# Side-chain swaps in a minibinder against a HEPN domain-containing protein

The starting design was an 89-residue minibinder that lay with its first helix across a largely helical site on the target, a HEPN domain-containing protein. Binding was never measured, and all structures and outcomes described here are computational predictions.

Target sequence: MDKIKWCLEVKKGIQVVEPNKNLAEAYLKKAEESLEDMRMVKTRDWKIATAYYTMYFSVYAVLMRLGVKSEIHSCTIEFMKRFLSDYFSERECELLEDAFNARIDTQYYTDREVKDETINKIIESVPDFMVKCKDILLKITERETSEIRNVLKESKE

Starting binder sequence: EKKLEKLEIKSSNEDDDDKVLKEFRTMAVDYAESGDMTEEDLRKLADFFEESNEDFKATIDVDEEEGTVTATVEFKGNVTVLVFELKEN

The predicted pose of the binder on its target:
């Protein structure tokens, strides 16, 4: 079963909207604020959460530049893997997935803890990930934007 | 229509790190956090996984008196239980 197909069908999933560079910049600001929070918070759970949101808002800024909306984080990540593979390595996609799973593990499991080694690897990678997304925003072309948007529209029928 | 909110996850053992179970859990929690997931939407997500993974089984039980919905998910002998709170629209 094609996960992108599910994301296009579900409420709050992937939607094609107007590209919005101002909104992309707003999400980069949210990412920068989350990074500052990550450096200031004391607890493991808050460090994981702020690390995750730094990276998530950074990727979401790219989505806004492309005119792609998603309110389901798993769909945002799947979009990243399927449509932004020229920009994000498999390892970079895994980093965001690992951070998302770590957040879920710390927030919703009553009997599990995320290992410190995992948390530290995620935290150490966050600033470079945000810089990568800023670089991608400078490199994405109008042709690429149109191509991606057309594929998504055709997939909805 | 009632929405699913607040989540608790229980696992049968440490071996529930299975990639498929983890993905279902993650997507279900993610969808619930959006604030717009109903029991029907959870069933559709479970159907997606059952169609994609033959050994995947999801049982969704609604307890109107307790105001909960429980998804019991089994894949290859590993079990994960997700409990959601029903919230009035």
């Amino acid at each position: 079963m094609d996960k992108i197909k599910w994301c296009l069908e579900v409420k709050k999933g992937i939607q094609v909207v107007e590209p919005n560079k101002n909104l992309a910049e707003a999400y980069l600001k949210k990412a920068e604020e989350s990074l500052e929070d990550m450096r200031m918070v004391k607890t493991r759970d808050w460090k994981i959460a702020t690390a995750y949101y730094t990276m998530y808002f950074s990727v979401y800024a790219v989505l806004m530049r492309l005119g792609v909306k998603s309110e389901i984080h798993s769909c945002t990540i799947e979009f990243m893997k399927r449509f932004l593979s020229d920009y994000f390595s498999e390892r970079e996609c895994e980093l965001l997935e690992d951070a998302f799973n770590a957040r879920i593990d710390t927030q919703y499991y009553t009997d599990r803890e995320v290992k410190d080694e995992t948390i530290n690897k995620i935290i150490e990678s966050v600033p470079d990930f945000m810089v990568k997304c800023k670089d991608i925003l400078l490199k994405i072309t109008e042709r690429e934007t149109s191509e991606i948007r057309n594929v998504l529209k055709e997939s909805k029928e | 229509e009632k929405k699913l909110e607040k989540l608790e996850i229980k696992s049968s053992n440490e071996d529930d790190d299975d990639k498929v179970l983890k993905e279902f859990r993650t997507m279900a929690v993610d969808y619930a956090e959006s604030g717009d997931m109903t029991e029907e939407d959870l069933r559709k997500l479970a159907d997606f996984f059952e169609e994609s993974n033959e050994d995947f089984k999801a049982t969704i039980d609604v307890d109107e008196e307790e105001g909960t919905v429980t998804a019991t998910v089994e894949f290859k002998g590993n079990v994960t239980v997700l409990v959601f709170e029903l919230k009035e629209n």

On binder helix 1, Asp30 hydrogen-bonded to the backbone of target His73 and Ser74, while Glu23, Arg25 and Glu33 formed salt bridges with target Lys3, Asp105 and Arg103, respectively. Binder strand 1 ran alongside target Tyr108 to Thr110. Binder Met27, Tyr31, Leu45 and Phe48 gathered around target Trp6.

Each trial made swaps in the parent sequence, meaning the best binder design up to that point.

## 1. I9V and D30L

The I9V/D30L mutant looked no different in predicted binding, and the parent sequence was kept. Binder Val9 lost the backbone hydrogen bond to target Tyr108. Leu30 gave up the aspartate's hydrogen bonds but lay against target His73, Phe100 and Ile104, so nonpolar contact may have compensated.

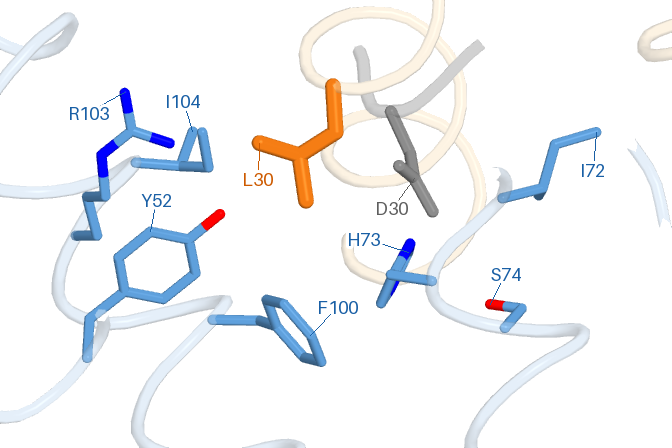
D30L, with the old side chain in gray, the new in orange, and target residues including His73, Phe100 and Ile104 in blue. The close-ups each come from a single predicted structure, whose polar contacts are dashed; the text counts only contacts that most of the models share.

## 2. E33R and L45I

For E33R/L45I, the predicted verdict was a severely impaired binder. It could not be placed reliably, so its new contacts were unknown. Reversing the charge opposite target Arg103 plausibly turned attraction into repulsion, although the helix 2 swap beside target Trp6 may have contributed.

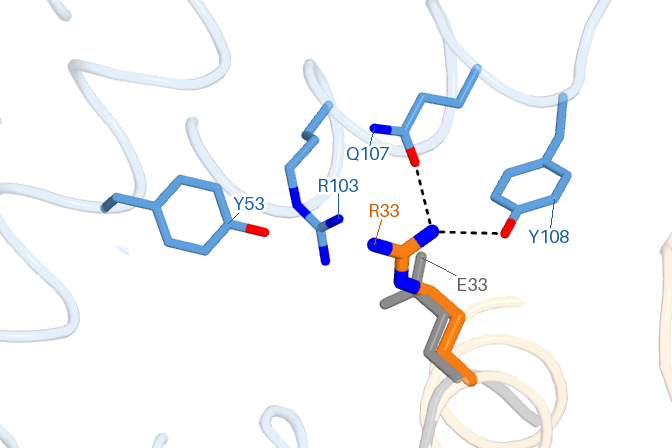
E33R with target Tyr53, Arg103, Gln107 and Tyr108.

## 3. E8A, R25F and Y31W

The E8A/R25F/Y31W variant was predicted to bind the target worse. Binder Trp31 kept the tyrosine's partners, but neither Ala8 nor Phe25 held a lasting contact, and Ile9 lost its backbone bond to target Tyr108. No single swap could be held responsible.

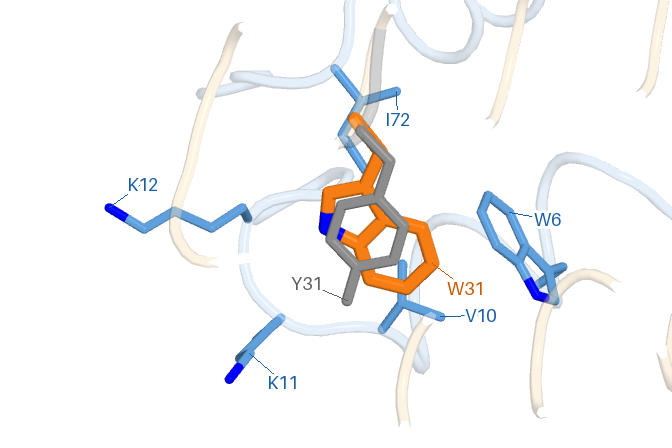
Y31W with target Trp6, Val10 and Ile72.

## 4. D30E, D36E and D41L

In the model, D30E/D36E/D41L looked like an even exchange and was not retained. Binder Glu30 reproduced the aspartate's hydrogen bonds, suggesting room for a longer carboxylate. Glu36 shifted its salt bridge from target Lys11 to Lys12, and Leu41 traded a bridge to target Lys11 for contact with target Trp6.

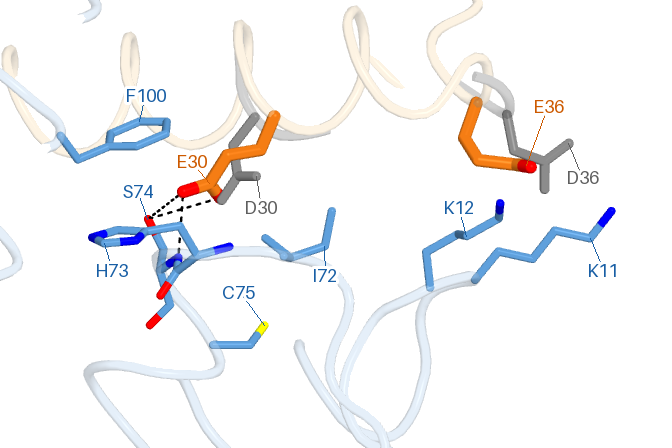
D30E and D36E with target Lys11, Lys12, His73 and Ser74.

## 5. L7W, D30L and S34D

The computed verdict on L7W/D30L/S34D was a greatly impaired binder, with no dependable bound arrangement. Binder Leu7 had rested on target Tyr108, and Ser34 on target Lys12. Because D30L had been tolerated in trial 1, the bulky tryptophan, the new aspartate or the combination seemed the likelier cause.

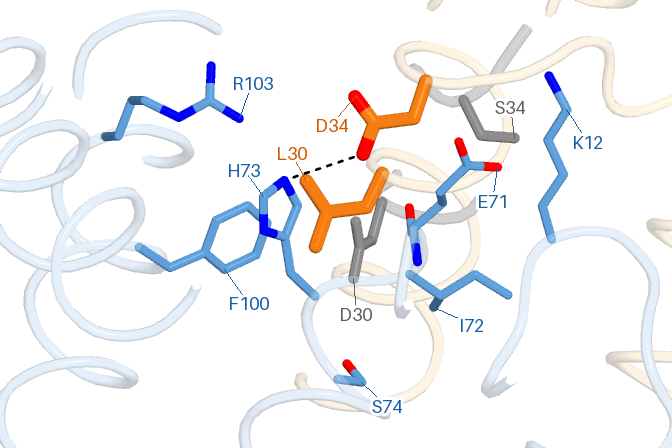
D30L and S34D with target Lys12, Glu71, His73 and Phe100.

## 6. R25H and D30Y

The R25H/D30Y variant was expected to bind less well. Binder His25 retained only a hydrogen bond to target Tyr109. Tyr30 left target His73 and Ser74 for target Lys12, Glu71 and Ile72, perhaps because its ring could not fit where the carboxylate had sat.

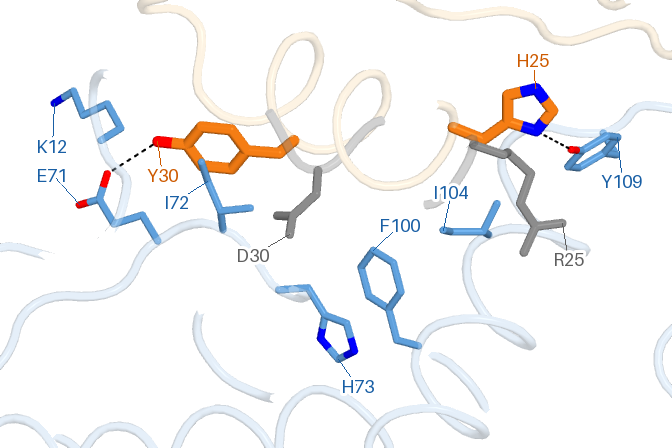
D30Y and R25H with target Lys12, Glu71, Ile72 and Tyr109.

## 7. K6A and R25I

The K6A/R25I mutant looked like an improvement in the prediction and became the parent sequence. Binder Ala6 met target Tyr108, which the lysine had not steadily reached. Ile25 shed the arginine's polar contacts and only grazed target Tyr109, while binder Lys22 took over the salt bridge to target Asp105. That handover had also occurred in trial 3, so it could not by itself explain the gain.

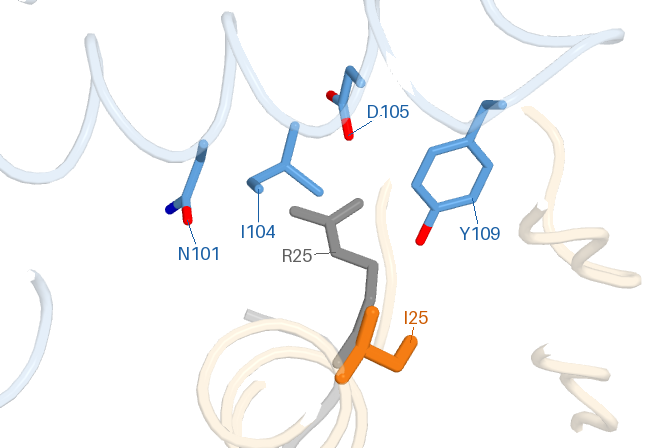
R25I with target Asn101, Ile104, Asp105 and Tyr109.

## 8. A6G, L45I and S52L

For A6G/L45I/S52L, the prediction was an impaired binder. Binder Ile45 still met target Trp6, but Gly6 lost target Tyr108, and Leu52 scarcely reached target Met1, where the serine had rested. Glycine's flexibility may also have loosened strand 1.

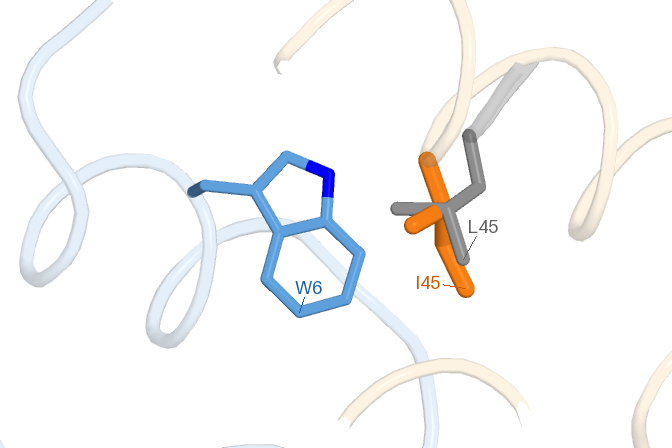
L45I with target Trp6.

## 9. D30K and D36K

The D30K/D36K variant was predicted to bind far worse, and its position on the target was uncertain. A lysine side chain cannot accept hydrogen bonds as binder Asp30 could, and Lys36 would face target Lys11 and Lys12 with a like charge. Either could have disrupted the interface.

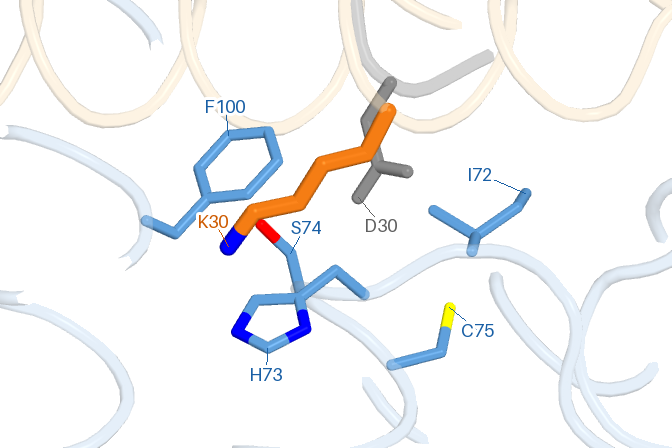
D30K with target Ile72, His73, Ser74 and Phe100.

## 10. N13Y and S52R

The N13Y/S52R mutant looked neutral in the model and was not carried forward. In a binder loop, Tyr13 lost the backbone hydrogen bond to target Arg112. On helix 2, Arg52 touched target Asp2 instead of Met1. Three salt bridges disappeared elsewhere, and the contacts did not explain why this cost so little.

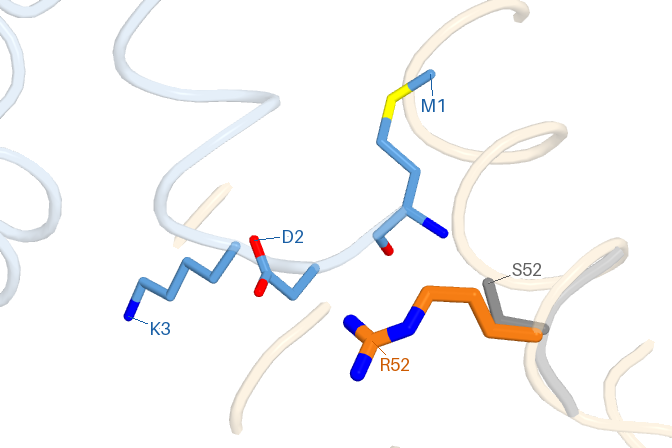
S52R with target Met1, Asp2 and Lys3.

## 11. K10R, D16F and E33R

The modelled verdict on K10R/D16F/E33R was a severely impaired binder. Binder Arg10 made no stable contact, and Phe16 gained a backbone bond to target Arg112. Arg33 hydrogen-bonded to target Gln107 and Tyr108 but placed its positive charge near target Arg103, supporting the repulsion inferred in trial 2.

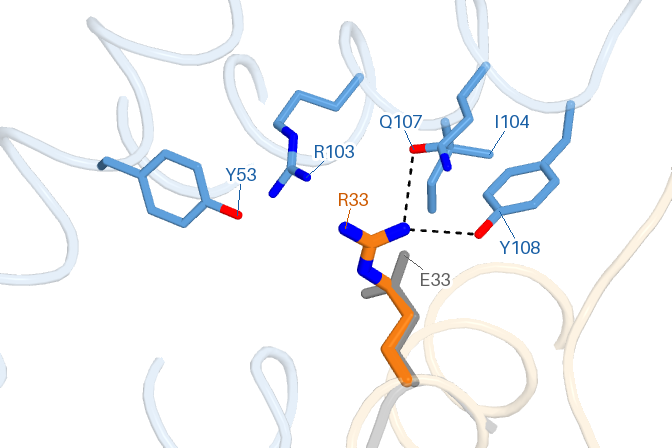
E33R with target Arg103, Ile104, Gln107 and Tyr108.

## 12. N13Y, E14D and D30Q

The N13Y/E14D/D30Q variant was computed to bind worse. Binder Tyr13 and Asp14 made little or no contact. Gln30 bonded to the backbone of target Glu71 instead of His73 and Ser74. Since the similarly sized glutamate had preserved those bonds, they probably favored a charged acceptor.

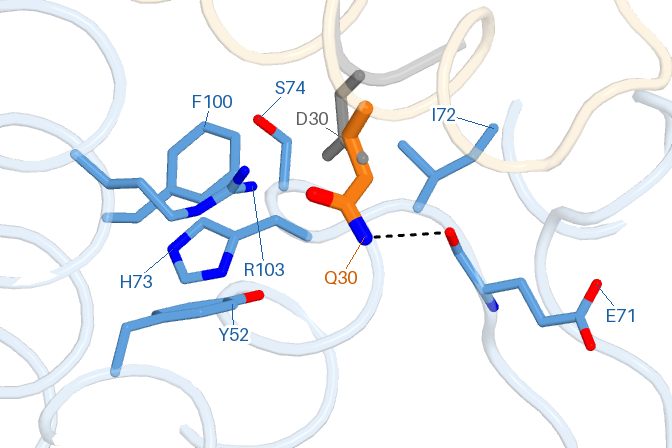
D30Q with target Glu71, Ile72, His73 and Ser74.

## 13. E8F, S34D and L45Q

Predicted binding for E8F/S34D/L45Q looked essentially unchanged, and the parent sequence stood. Binder Phe8 stayed against target Thr110 without the glutamate's hydrogen bond, Gln45 remained on target Trp6, and Asp34 only brushed target Lys12 and Glu71. Tolerance of S34D here pointed tentatively to L7W as the liability in trial 5.

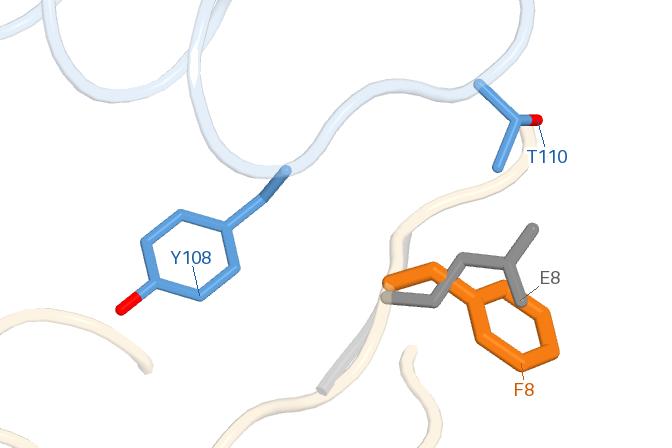
E8F with target Tyr108 and Thr110.

## 14. A6E and D36L

For A6E/D36L, the predicted verdict was a weaker binder. Binder Glu6 kept contact with target Tyr108, but Leu36 forfeited the salt bridge to target Lys11 while gaining a backbone bond to target Lys12. Binder Glu8, Ile9 and Asn13 also lost contacts, suggesting a disturbance along strand 1.

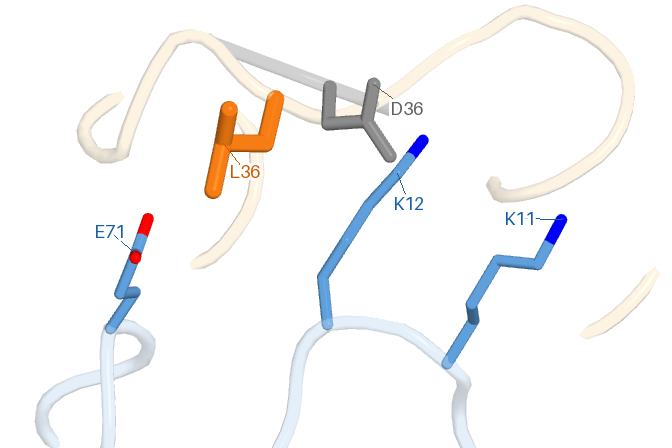
D36L with target Lys11, Lys12 and Glu71.

## 15. K22R and E23D

The K22R/E23D variant was predicted to bind better and became the parent sequence. Binder Arg22 kept the bridge to target Asp105 and added hydrogen bonds to target Tyr109 and the backbone of target Asn101, plausibly because its guanidinium group offers more donors. Asp23 kept the bridge to target Lys3 and now rested against it. Either swap may have helped.

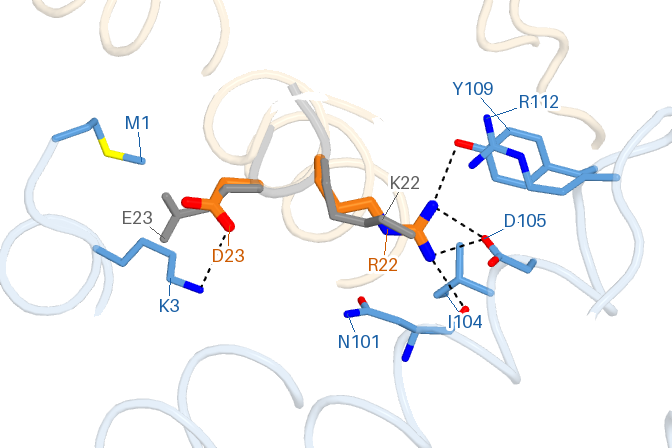
K22R and E23D with target Lys3, Asn101, Asp105 and Tyr109.

## 16. E8Y, K10E and S12L

The E8Y/K10E/S12L mutant looked like a gain in predicted binding and was retained. Binder Tyr8 lay on target Thr110 as the glutamate had, Glu10 remained marginal, and Leu12 made no lasting contact. Binder Ile9 gained a backbone hydrogen bond to target Thr110, so the benefit may have come indirectly, through better strand pairing.

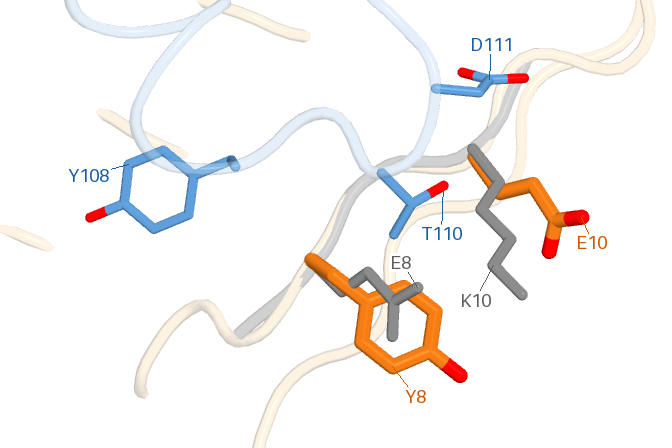
E8Y and K10E with target Tyr108, Thr110 and Asp111.

## The final design and the target's preferences

The best design came from trial 16 and carried K6A, E8Y, K10E, S12L, K22R, E23D and R25I. It was predicted to bind far better than the starting design, with a confidently modelled interface.

Final binder sequence: EKKLEALYIESLNEDDDDKVLRDFITMAVDYAESGDMTEEDLRKLADFFEESNEDFKATIDVDEEEGTVTATVEFKGNVTVLVFELKEN

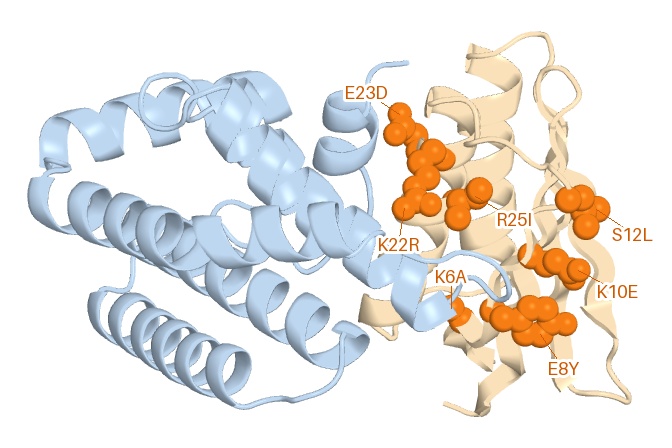
The final complex, with the target in pale blue, the binder in pale orange and side chains that differ from the start as orange spheres.

Because swaps were always made in groups, the preferences at individual positions remain inferences. On binder helix 1, the predictions favored arginine at 22 facing target Asp105, aspartate at 23 facing target Lys3, and glutamate at 33 facing target Arg103, with isoleucine sufficient at 25. A carboxylate at 30 suited target His73 and Ser74, although leucine was tolerated once.

On one flank, they favored a binder strand with alanine at 6, tyrosine at 8, and Ile9 paired through its backbone with target Tyr108 and Thr110. On the other, they favored keeping an acid at binder position 36 beside target Lys11 and Lys12, and nonpolar or aromatic side chains at 27, 31, 45 and 48 around target Trp6.

The predictions most strongly disfavored designs with positive charge at binder position 33, or at 30 and 36 together, and the design with tryptophan at 7. Designs with tyrosine or glutamine at 30, glycine or glutamate at 6, phenylalanine or histidine at 25, or leucine at 36 also fared worse.